Engineer: The target is the symmetrical bis(5'-nucleosyl)-tetraphosphatase of Ferroacidibacillus organovorans, and the design is a 68-residue minibinder.

Target sequence: MMEEIKKRVKARLSPHRFAHVEGVAKTAVKLAAIHGIDEKRAELAAWLHDYYREDSRESLVHLAEEVAFVIGEQPTPLLHGPLMAARLSLDFGIDDSEVREAIAVHTIGDPAMGPVAQVLFVADLIEPGRTFASARPVRAVAERDLARAVAMTADATIEHLLSAHLPIAKETVALRNLIWKRIDETT

Starting binder: DDDDDDFSDEEDPEYVEIEKKIMKELDKANALEVRWIIYETEQNEFGLDESARERVLRKARRVLARLQ

A model of the two together, with the target as the first chain:
């Protein structure tokens, strides 16, 4: 199953995007192992999270119609995760709710997201091919404190969007507010 | 007389197709979509080389100015 998934991902994505997916998968499995989180689910979610990343909006609209997924006015870069999650059963025969959740929320996060989603969210920022300055502080904490890494990843996302004058999803804000509050309460 | 035959970026057809798709998207994008494309191009999310990124950014900024 995993080897067939890797072949399909390689066939769909450019070499540049495929290398990123490989890096995310390796990072996600490592973080999952360190934090006692399901490695198989983390690996599946990582390999599939960007499957539709390089599709045109026209292609995404067509794919969405097949599964009654509603596309509104969201920008194209925010559609690929939720759409892949909605198509997981049809395209790959995967019905795992934790894998589906992780893929669905990987771009913006969610305050209620579970451990597999948390691992993928962090891995997408810190995989070795990422050169963002914001990745370095998150890498420094990810192996010892996953919750802090999640909050810092959400903060990095917000900082990037602010600098680009782009909208910030309320889910990203709610996620970082929730986790920093929890961290403050436990120290 | 066929100096164009030595164009090195023709050796990567996936790269040419990615730029072409982005240029097509820019023709029908609203201002928000254009801002996203500018951001993604600056972050090299598309894996374009420097000259391709410059072409995309030049068109995207022109489109954005027209929409505002």
């Amino acid at each position: 199953m995993m080897e067939e998934i890797k072949k399909r991902v390689k066939a769909r994505l450019s070499p540049h995007r495929f290398a990123h997916v490989e890096g995310v998968a390796k990072t996600a499995v490592k973080l999952a192992a360190i934090h006692g989180i399901d490695e198989k689910r983390a690996e599946l979610a990582a390999w599939l999270h960007d499957y539709y990343r390089e599709d045109s909006r026209e292609s995404l609209v067509h794919l969405a119609e097949e599964v009654a997924f509603v596309i509104g006015e969201q920008p194209t870069p925010l559609l690929h995760g939720p759409l892949m999650a909605a198509r997981l059963s049809l395209d790959f025969g995967i019905d795992d709710s934790e894998v589906r959740e992780a893929i669905a929320v990987h771009t913006i996060g969610d305050p209620a997201m579970g451990p597999v989603a948390q691992v993928l969210f962090v891995a997408d920022l810190i995989e070795p091919g990422r050169t963002f300055a914001s990745a370095r502080p998150v890498r420094a904490v990810a192996e010892r404190d996953l919750a802090r890494a999640v909050a810092m990843t959400a903060d990095a996302t917000i900082e990037h969007l602010l600098s680009a004058h782009l909208p910030i999803a309320k889910e990203t804000v709610a996620l970082r507010n929730l986790i920093w509050k929890r961290i403050d309460e436990t120290t | 007389d066929d100096d164009d035959d030595d164009f090195s970026d023709e050796e990567d057809p996936e790269y040419v197709e990615i730029e072409k798709k982005i240029m097509k998207e820019l023709d029908k994008a609203n201002a928000l979509e254009v801002r996203w494309i500018i951001y993604e191009t600056e972050q090299n999310e598309f894996g374009l080389d420097e000259s391709a990124r410059e072409r995309v950014l030049r068109k995207a900024r022109r489109v954005l100015a027209r929409l505002q």

What is the site like?

Analyst: It combines a positive region, around target Arg17, Arg53, Arg57 and Arg130, with a nonpolar patch including Pro75, Pro77 and Leu166. The binder meets it mainly through helix 3 and the following loop. All structures and outcomes here come from computation rather than experiment.

Engineer: Each candidate modifies the incumbent, the best design so far, and its mutations carry forward only if it wins. If the binder carries asparagine 30 to serine, does binding get stronger?

Analyst: No, predicted binding stays about the same. Neither side chain makes lasting contact from this loop position, and a new contact between binder Glu14 and target Ser14 brings no evident benefit.

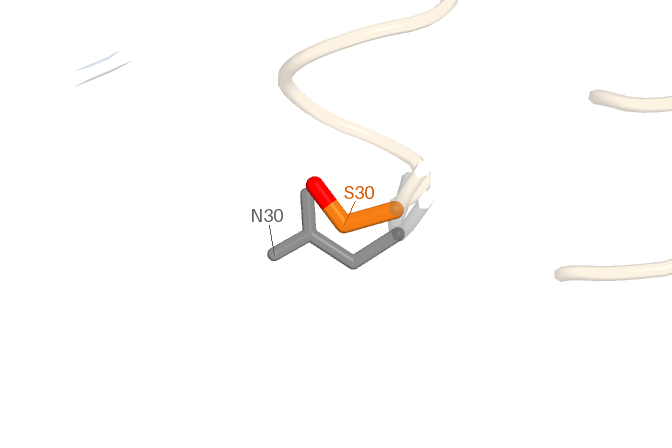
Asparagine 30 to serine, with the old side chain gray and the new orange; target residues, blue in close-ups, are too distant to appear. Dashes in these pictures mark polar contacts in a single prediction; the text follows the consensus of the predictions, so the two can differ.

Engineer: Is glutamate 25 to serine, with glutamate 40 to glutamine, a gain or a loss?

Analyst: A predicted loss. In the incumbent, Glu25 on helix 2 hydrogen-bonds to the backbone of target Arg57, while Glu40 on helix 3 forms a salt bridge with target Arg53 and rests against Pro77. The candidate has no reliable placement, so losing that charge pair is only a possible cause.

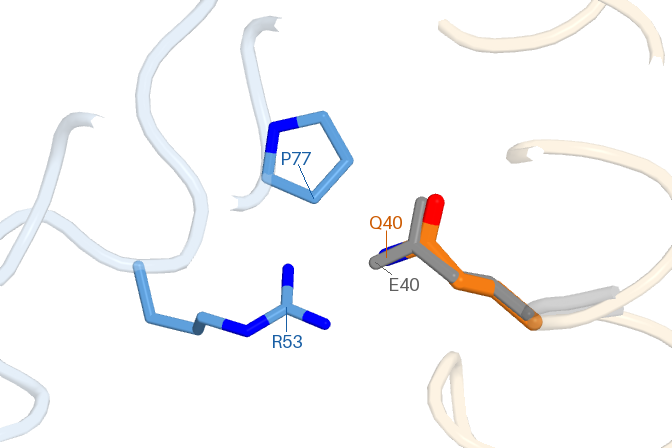
Glutamate 40 to glutamine, beside target Arg53 and Pro77.

Engineer: Does glutamate 33 to lysine leave affinity intact?

Analyst: Yes, predicted affinity is intact. This helix 3 position loses its salt bridge with target Arg57, and binder Tyr39 loses its hydrogen bond to target His160. New packing may compensate: binder Arg35 meets target His165 and Leu166, and Tyr39 meets target Leu161.

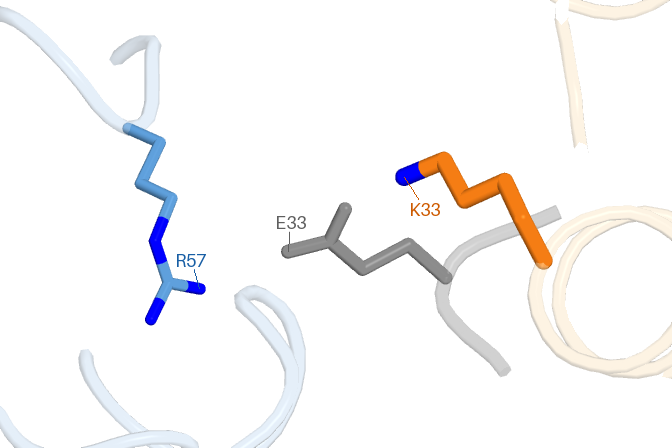
Glutamate 33 to lysine, with target Arg57.

Engineer: Is glutamate 45 to aspartate an upgrade?

Analyst: No, it is modelled as a sideways move. The shorter loop residue keeps the backbone hydrogen bond to target Arg17 and the salt bridges with Arg17, Arg53 and Arg130. Either acid apparently reaches this cluster.

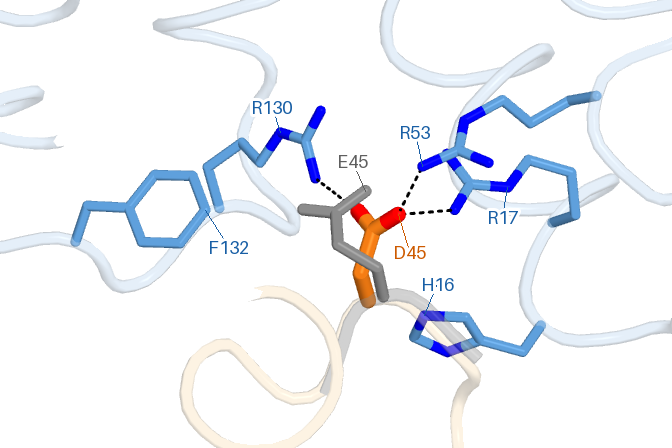
Glutamate 45 to aspartate, among target Arg17, Arg53 and Arg130.

Engineer: With tryptophan 36 to tyrosine and tyrosine 39 to phenylalanine, does binding strengthen?

Analyst: Yes, it is predicted to get much stronger, and this candidate becomes the incumbent. On helix 3, Tyr36 keeps target Pro75, Pro77 and Leu166 while trading Leu78 and Leu161 for Pro167. Phe39 gives up the hydrogen bond to target His160 but still lies against it, Ala164 and Leu166.

Elsewhere, binder Glu25 gains contact with target Ser56, binder Leu32 reaches target Pro75, and binder Glu33 hydrogen-bonds to the backbone of target Thr76. Smaller aromatics may let the helix settle better, though neither mutation can be credited alone.

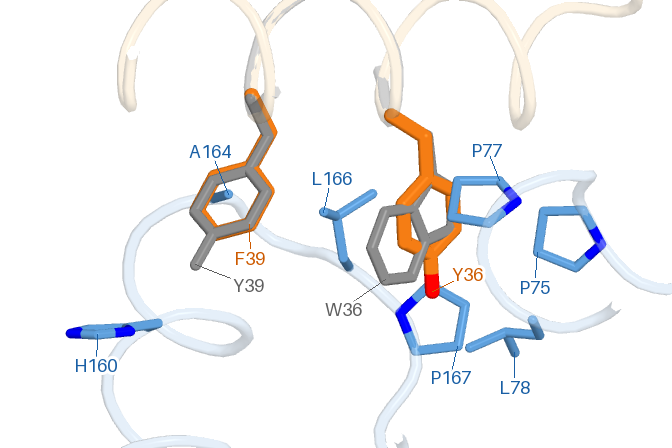
Tryptophan 36 to tyrosine and tyrosine 39 to phenylalanine, with target Pro75, Pro77, His160 and Leu166.

Engineer: Is phenylalanine 46 to methionine, plus glycine 47 to arginine, a gain or a loss?

Analyst: A large predicted loss. Both original loop residues only graze target His16, and the candidate's position is uncertain, so contacts do not explain it. Replacing glycine might strain the loop carrying binder Glu45.

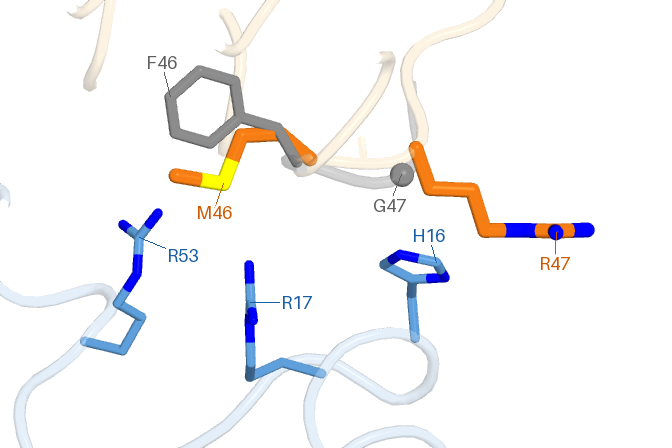
Phenylalanine 46 to methionine and glycine 47 to arginine, near target His16, Arg17 and Arg53.

Engineer: Do glutamate 33 to aspartate and tyrosine 36 to arginine preserve affinity?

Analyst: No, computed affinity drops sharply. Asp33 lacks glutamate's links to target Arg57 and Thr76, and Arg36 retains only target Pro75 and Leu166. Binder Glu25, Leu32 and Glu40 also lose packing. A charge on the nonpolar patch may unseat the helix, but the two effects are not separated.

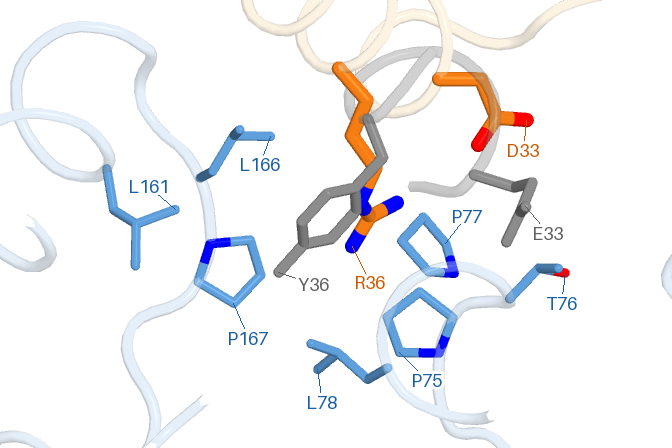
Tyrosine 36 to arginine and glutamate 33 to aspartate, with target Pro75, Thr76, Pro77 and Leu166.

Engineer: Is arginine 35 to methionine an upgrade over the incumbent?

Analyst: Yes, a predicted upgrade, and it carries forward. On helix 3, Met35 still touches target Leu166, although the hydrogen bond to the His165 backbone disappears and binder Tyr36 leaves target Pro167. An uncharged, flexible side chain plausibly suits the leucine better.

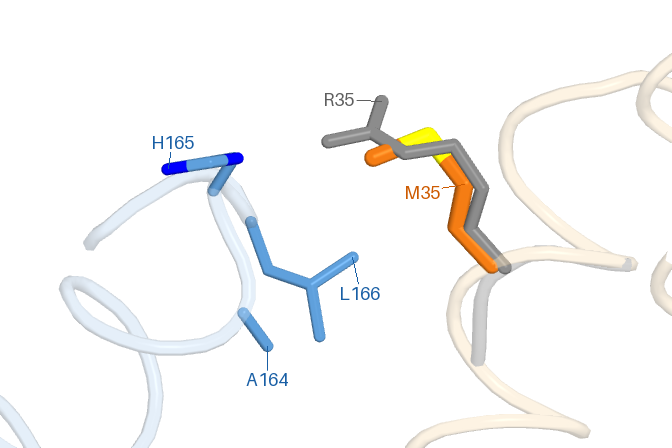
Arginine 35 to methionine, beside target Ala164, His165 and Leu166.

Engineer: Would glutamate 25 to leucine with phenylalanine 46 to lysine strengthen binding?

Analyst: No, it is expected to weaken greatly. Leu25 loses the contacts with target Ser56 and Arg57. Where phenylalanine brushes target His16, Lys46 brings positive charge near Arg53, suggesting repulsion. Binder Glu33 also loses its salt bridge and hydrogen bonds.

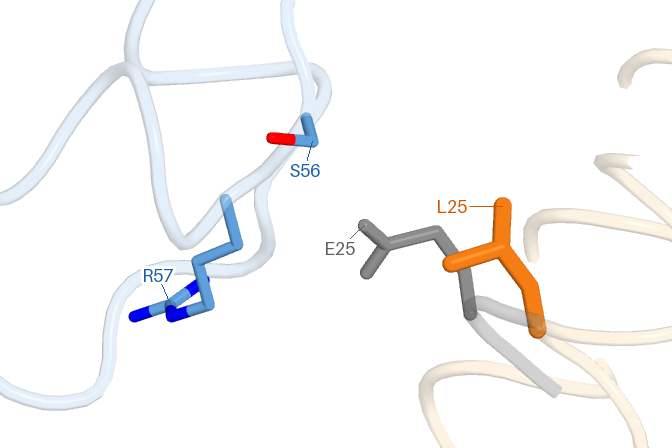
Glutamate 25 to leucine, with target Ser56 and Arg57.

Engineer: And glutamate 25 to serine alone, gain or loss?

Analyst: Seemingly neither; the prediction is a wash. Ser25 also lets go of target Ser56 and Arg57, so those contacts look dispensable. That shifts suspicion toward binder Gln40 and Lys46 in the earlier pairs.

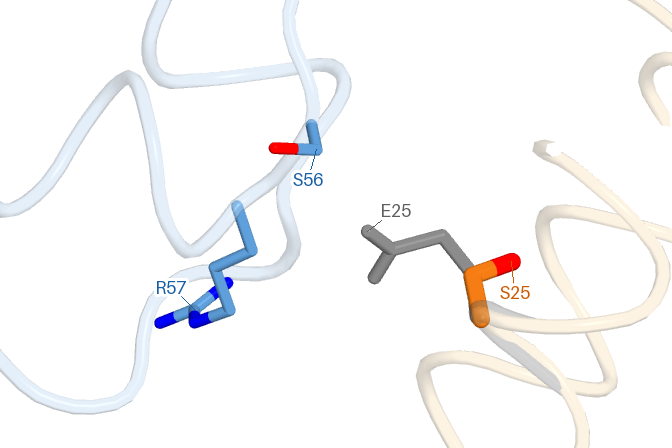
Glutamate 25 to serine, with target Ser56 and Arg57.

Engineer: Do glutamate 10 to aspartate and glutamate 40 to lysine leave affinity intact?

Analyst: No, predicted affinity falls steeply, and no dependable complex emerges. Binder Glu10, on helix 1, has no stable target contact, whereas Glu40 pairs with target Arg53. Reversing that charge is the likelier cause.

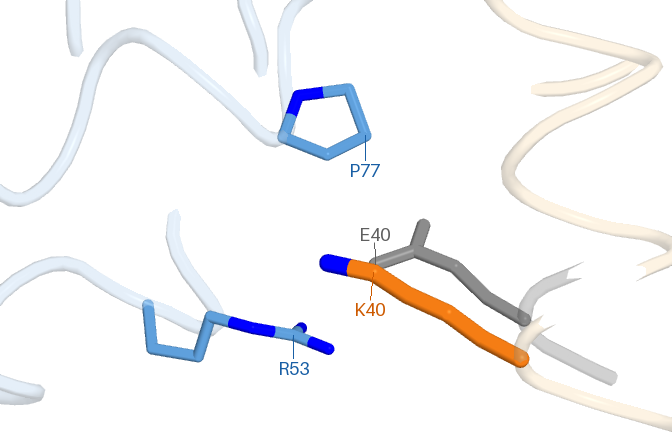
Glutamate 40 to lysine, beside target Arg53 and Pro77.

Engineer: Is lysine 21 to tyrosine with glutamate 33 to lysine an upgrade?

Analyst: No, a major predicted downgrade, without a trustworthy placement. The incumbent's Lys21, on helix 2, only skims target Glu54, while its Glu33 holds target Arg57 and Thr76. Lys33 is tolerated in the starting design, so either the Thr76 bonds now make it costlier or Tyr21 contributes.

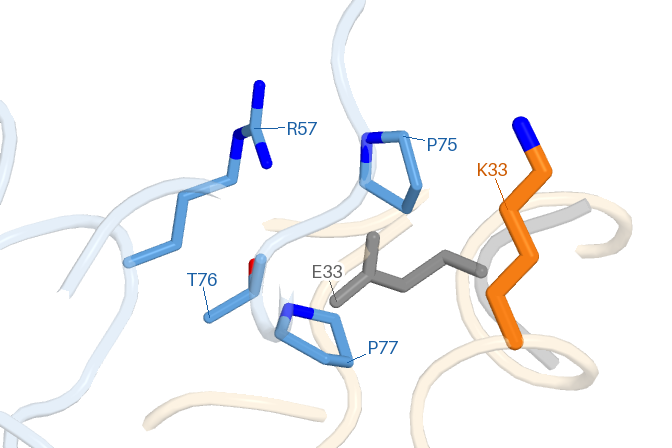
Glutamate 33 to lysine, overlaid on the earlier design's pose, with target Arg57, Pro75, Thr76 and Pro77.

Engineer: If the binder carries glutamate 25 to aspartate and tyrosine 36 to leucine, is binding stronger?

Analyst: No, modelled binding is far weaker, and the arrangement is unresolved. Since Glu25's contacts with target Ser56 and Arg57 appear expendable, I suspect the loss of the ring lying across target Pro75, Pro77 and Leu166. Flat aromatic faces often suit prolines.

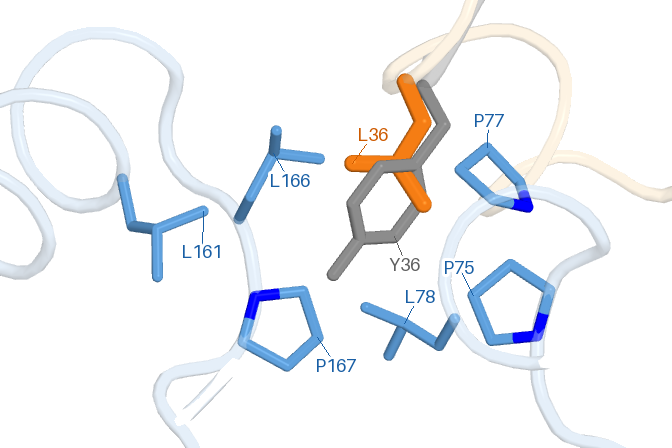
Tyrosine 36 to leucine, with target Pro75, Pro77 and Leu166.

Engineer: Is phenylalanine 39 to alanine, with glutamine 43 to asparagine, a gain or a loss?

Analyst: Neither, by prediction. Ala39 scarcely reaches the ring's partners, target His160, Ala164 and Leu166, while position 43, late in helix 3, keeps touching target Phe132. Binder Glu45 loses its bridge to target Arg53, also without evident net cost.

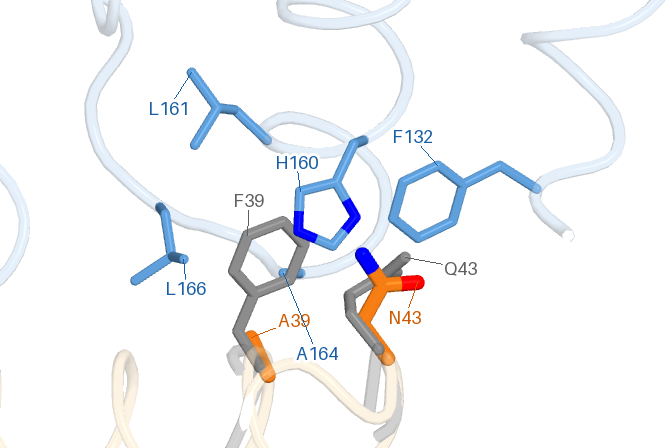
Phenylalanine 39 to alanine and glutamine 43 to asparagine, with target Phe132, His160, Ala164 and Leu166.

Engineer: Do methionine 35 to valine and glutamate 45 to aspartate preserve affinity?

Analyst: No, computed affinity drops heavily. The model cannot place this candidate reliably, leaving the fate of the contacts with target Leu166 and the arginine cluster unknown. Asp45 is neutral in the starting design, which points toward Val35, a shorter, branched residue less suited to helices.

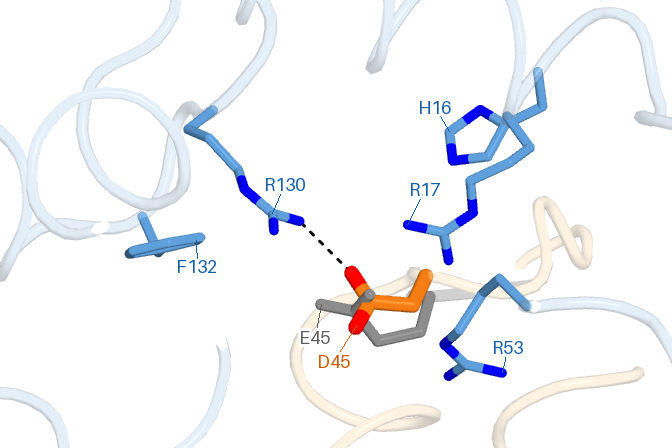
Glutamate 45 to aspartate, with target Arg17, Arg53 and Arg130.

Engineer: Is phenylalanine 39 to alanine with glutamate 45 to aspartate an upgrade?

Analyst: No, a sideways move in the predictions. Ala39 again sheds most of its packing, but binder Gln43 gains a hydrogen bond and packing with target His160. Asp45 keeps the salt bridges and picks up a backbone bond to target His16 as binder Asn44 loses its own. This tolerance further implicates Val35 in the preceding candidate.

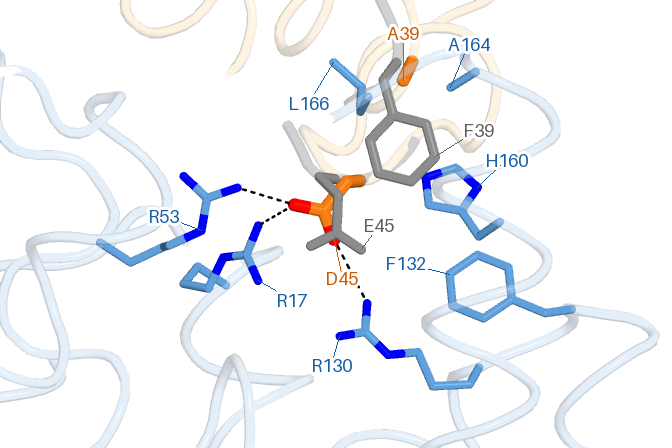
Glutamate 45 to aspartate and phenylalanine 39 to alanine, with target Arg17, Arg53, Arg130 and His160.

Engineer: Would isoleucine 18 to methionine with glutamate 33 to aspartate strengthen binding?

Analyst: Yes, predicted binding strengthens, making this the incumbent. On helix 2, isoleucine hardly reaches target Ser14 and Glu54, whereas Met18 lies against Glu54. Asp33 keeps the bonds to target Arg57 and Thr76 and adds contact with Pro75. Either mutation may supply the gain, and Asp33's lost contacts alongside Arg36 now seem to reflect that pairing.

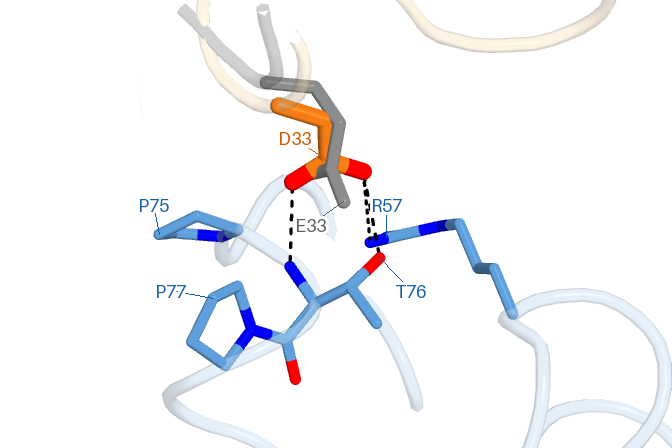
Glutamate 33 to aspartate, with target Arg57, Pro75, Thr76 and Pro77.

Engineer: Is glutamate 14 to methionine, with tyrosine 36 to serine, a gain or a loss?

Analyst: A predicted loss. On helix 2, Met14 only grazes target Pro15, against which glutamate rests. Ser36 keeps target Pro77 but loses Pro75 and Leu166. Thinner packing at either position could be responsible.

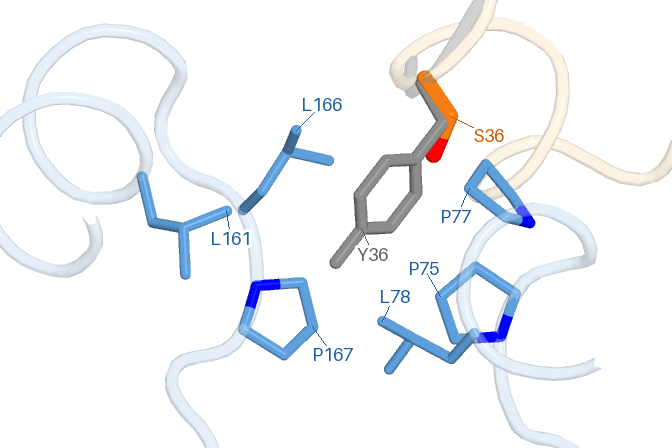
Tyrosine 36 to serine, with target Pro75, Pro77 and Leu166.

Engineer: Which design is best overall?

Analyst: The one combining isoleucine 18 to methionine, glutamate 33 to aspartate, arginine 35 to methionine, tryptophan 36 to tyrosine and tyrosine 39 to phenylalanine. Its interface is confidently modelled, and its predicted binding is far better than the starting design's.

Final binder: DDDDDDFSDEEDPEYVEMEKKIMKELDKANALDVMYIIFETEQNEFGLDESARERVLRKARRVLARLQ

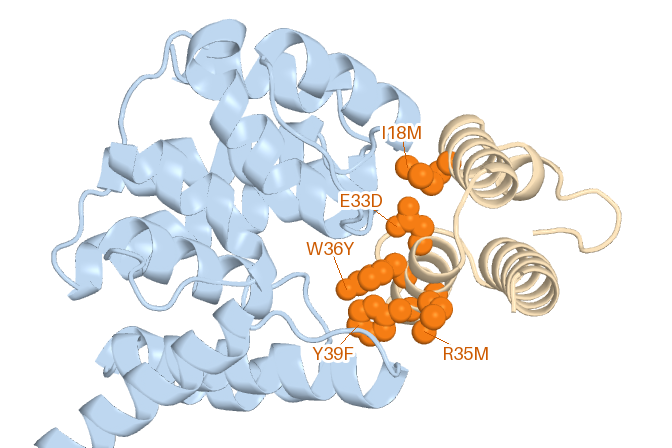
The final complex, with the target pale blue, the binder pale orange and side chains that differ from the start as orange spheres.

Engineer: What does this target want from a binder?

Analyst: The predictions favor a helix with a nonpolar face flanked by acids. Binder position 33 pairs with target Arg57 and bonds to Thr76, position 40 pairs with target Arg53, and position 45 meets the arginine cluster. Either acid can serve at 33 and 45, while glutamate is favored at 40.

For the nonpolar patch, they favor binder Tyr36 across the target's prolines and Met35 against target Leu166, with binder Leu32 alongside. Met18 may add useful packing. The binder seems to need neither glutamate at 25 nor a ring at 39.

They argue against arginine, leucine or serine at binder position 36, glutamine or lysine at 40, valine at 35, and positive residues at 46 or 47 near the target's arginines. Each of those warnings is an inference from paired mutations.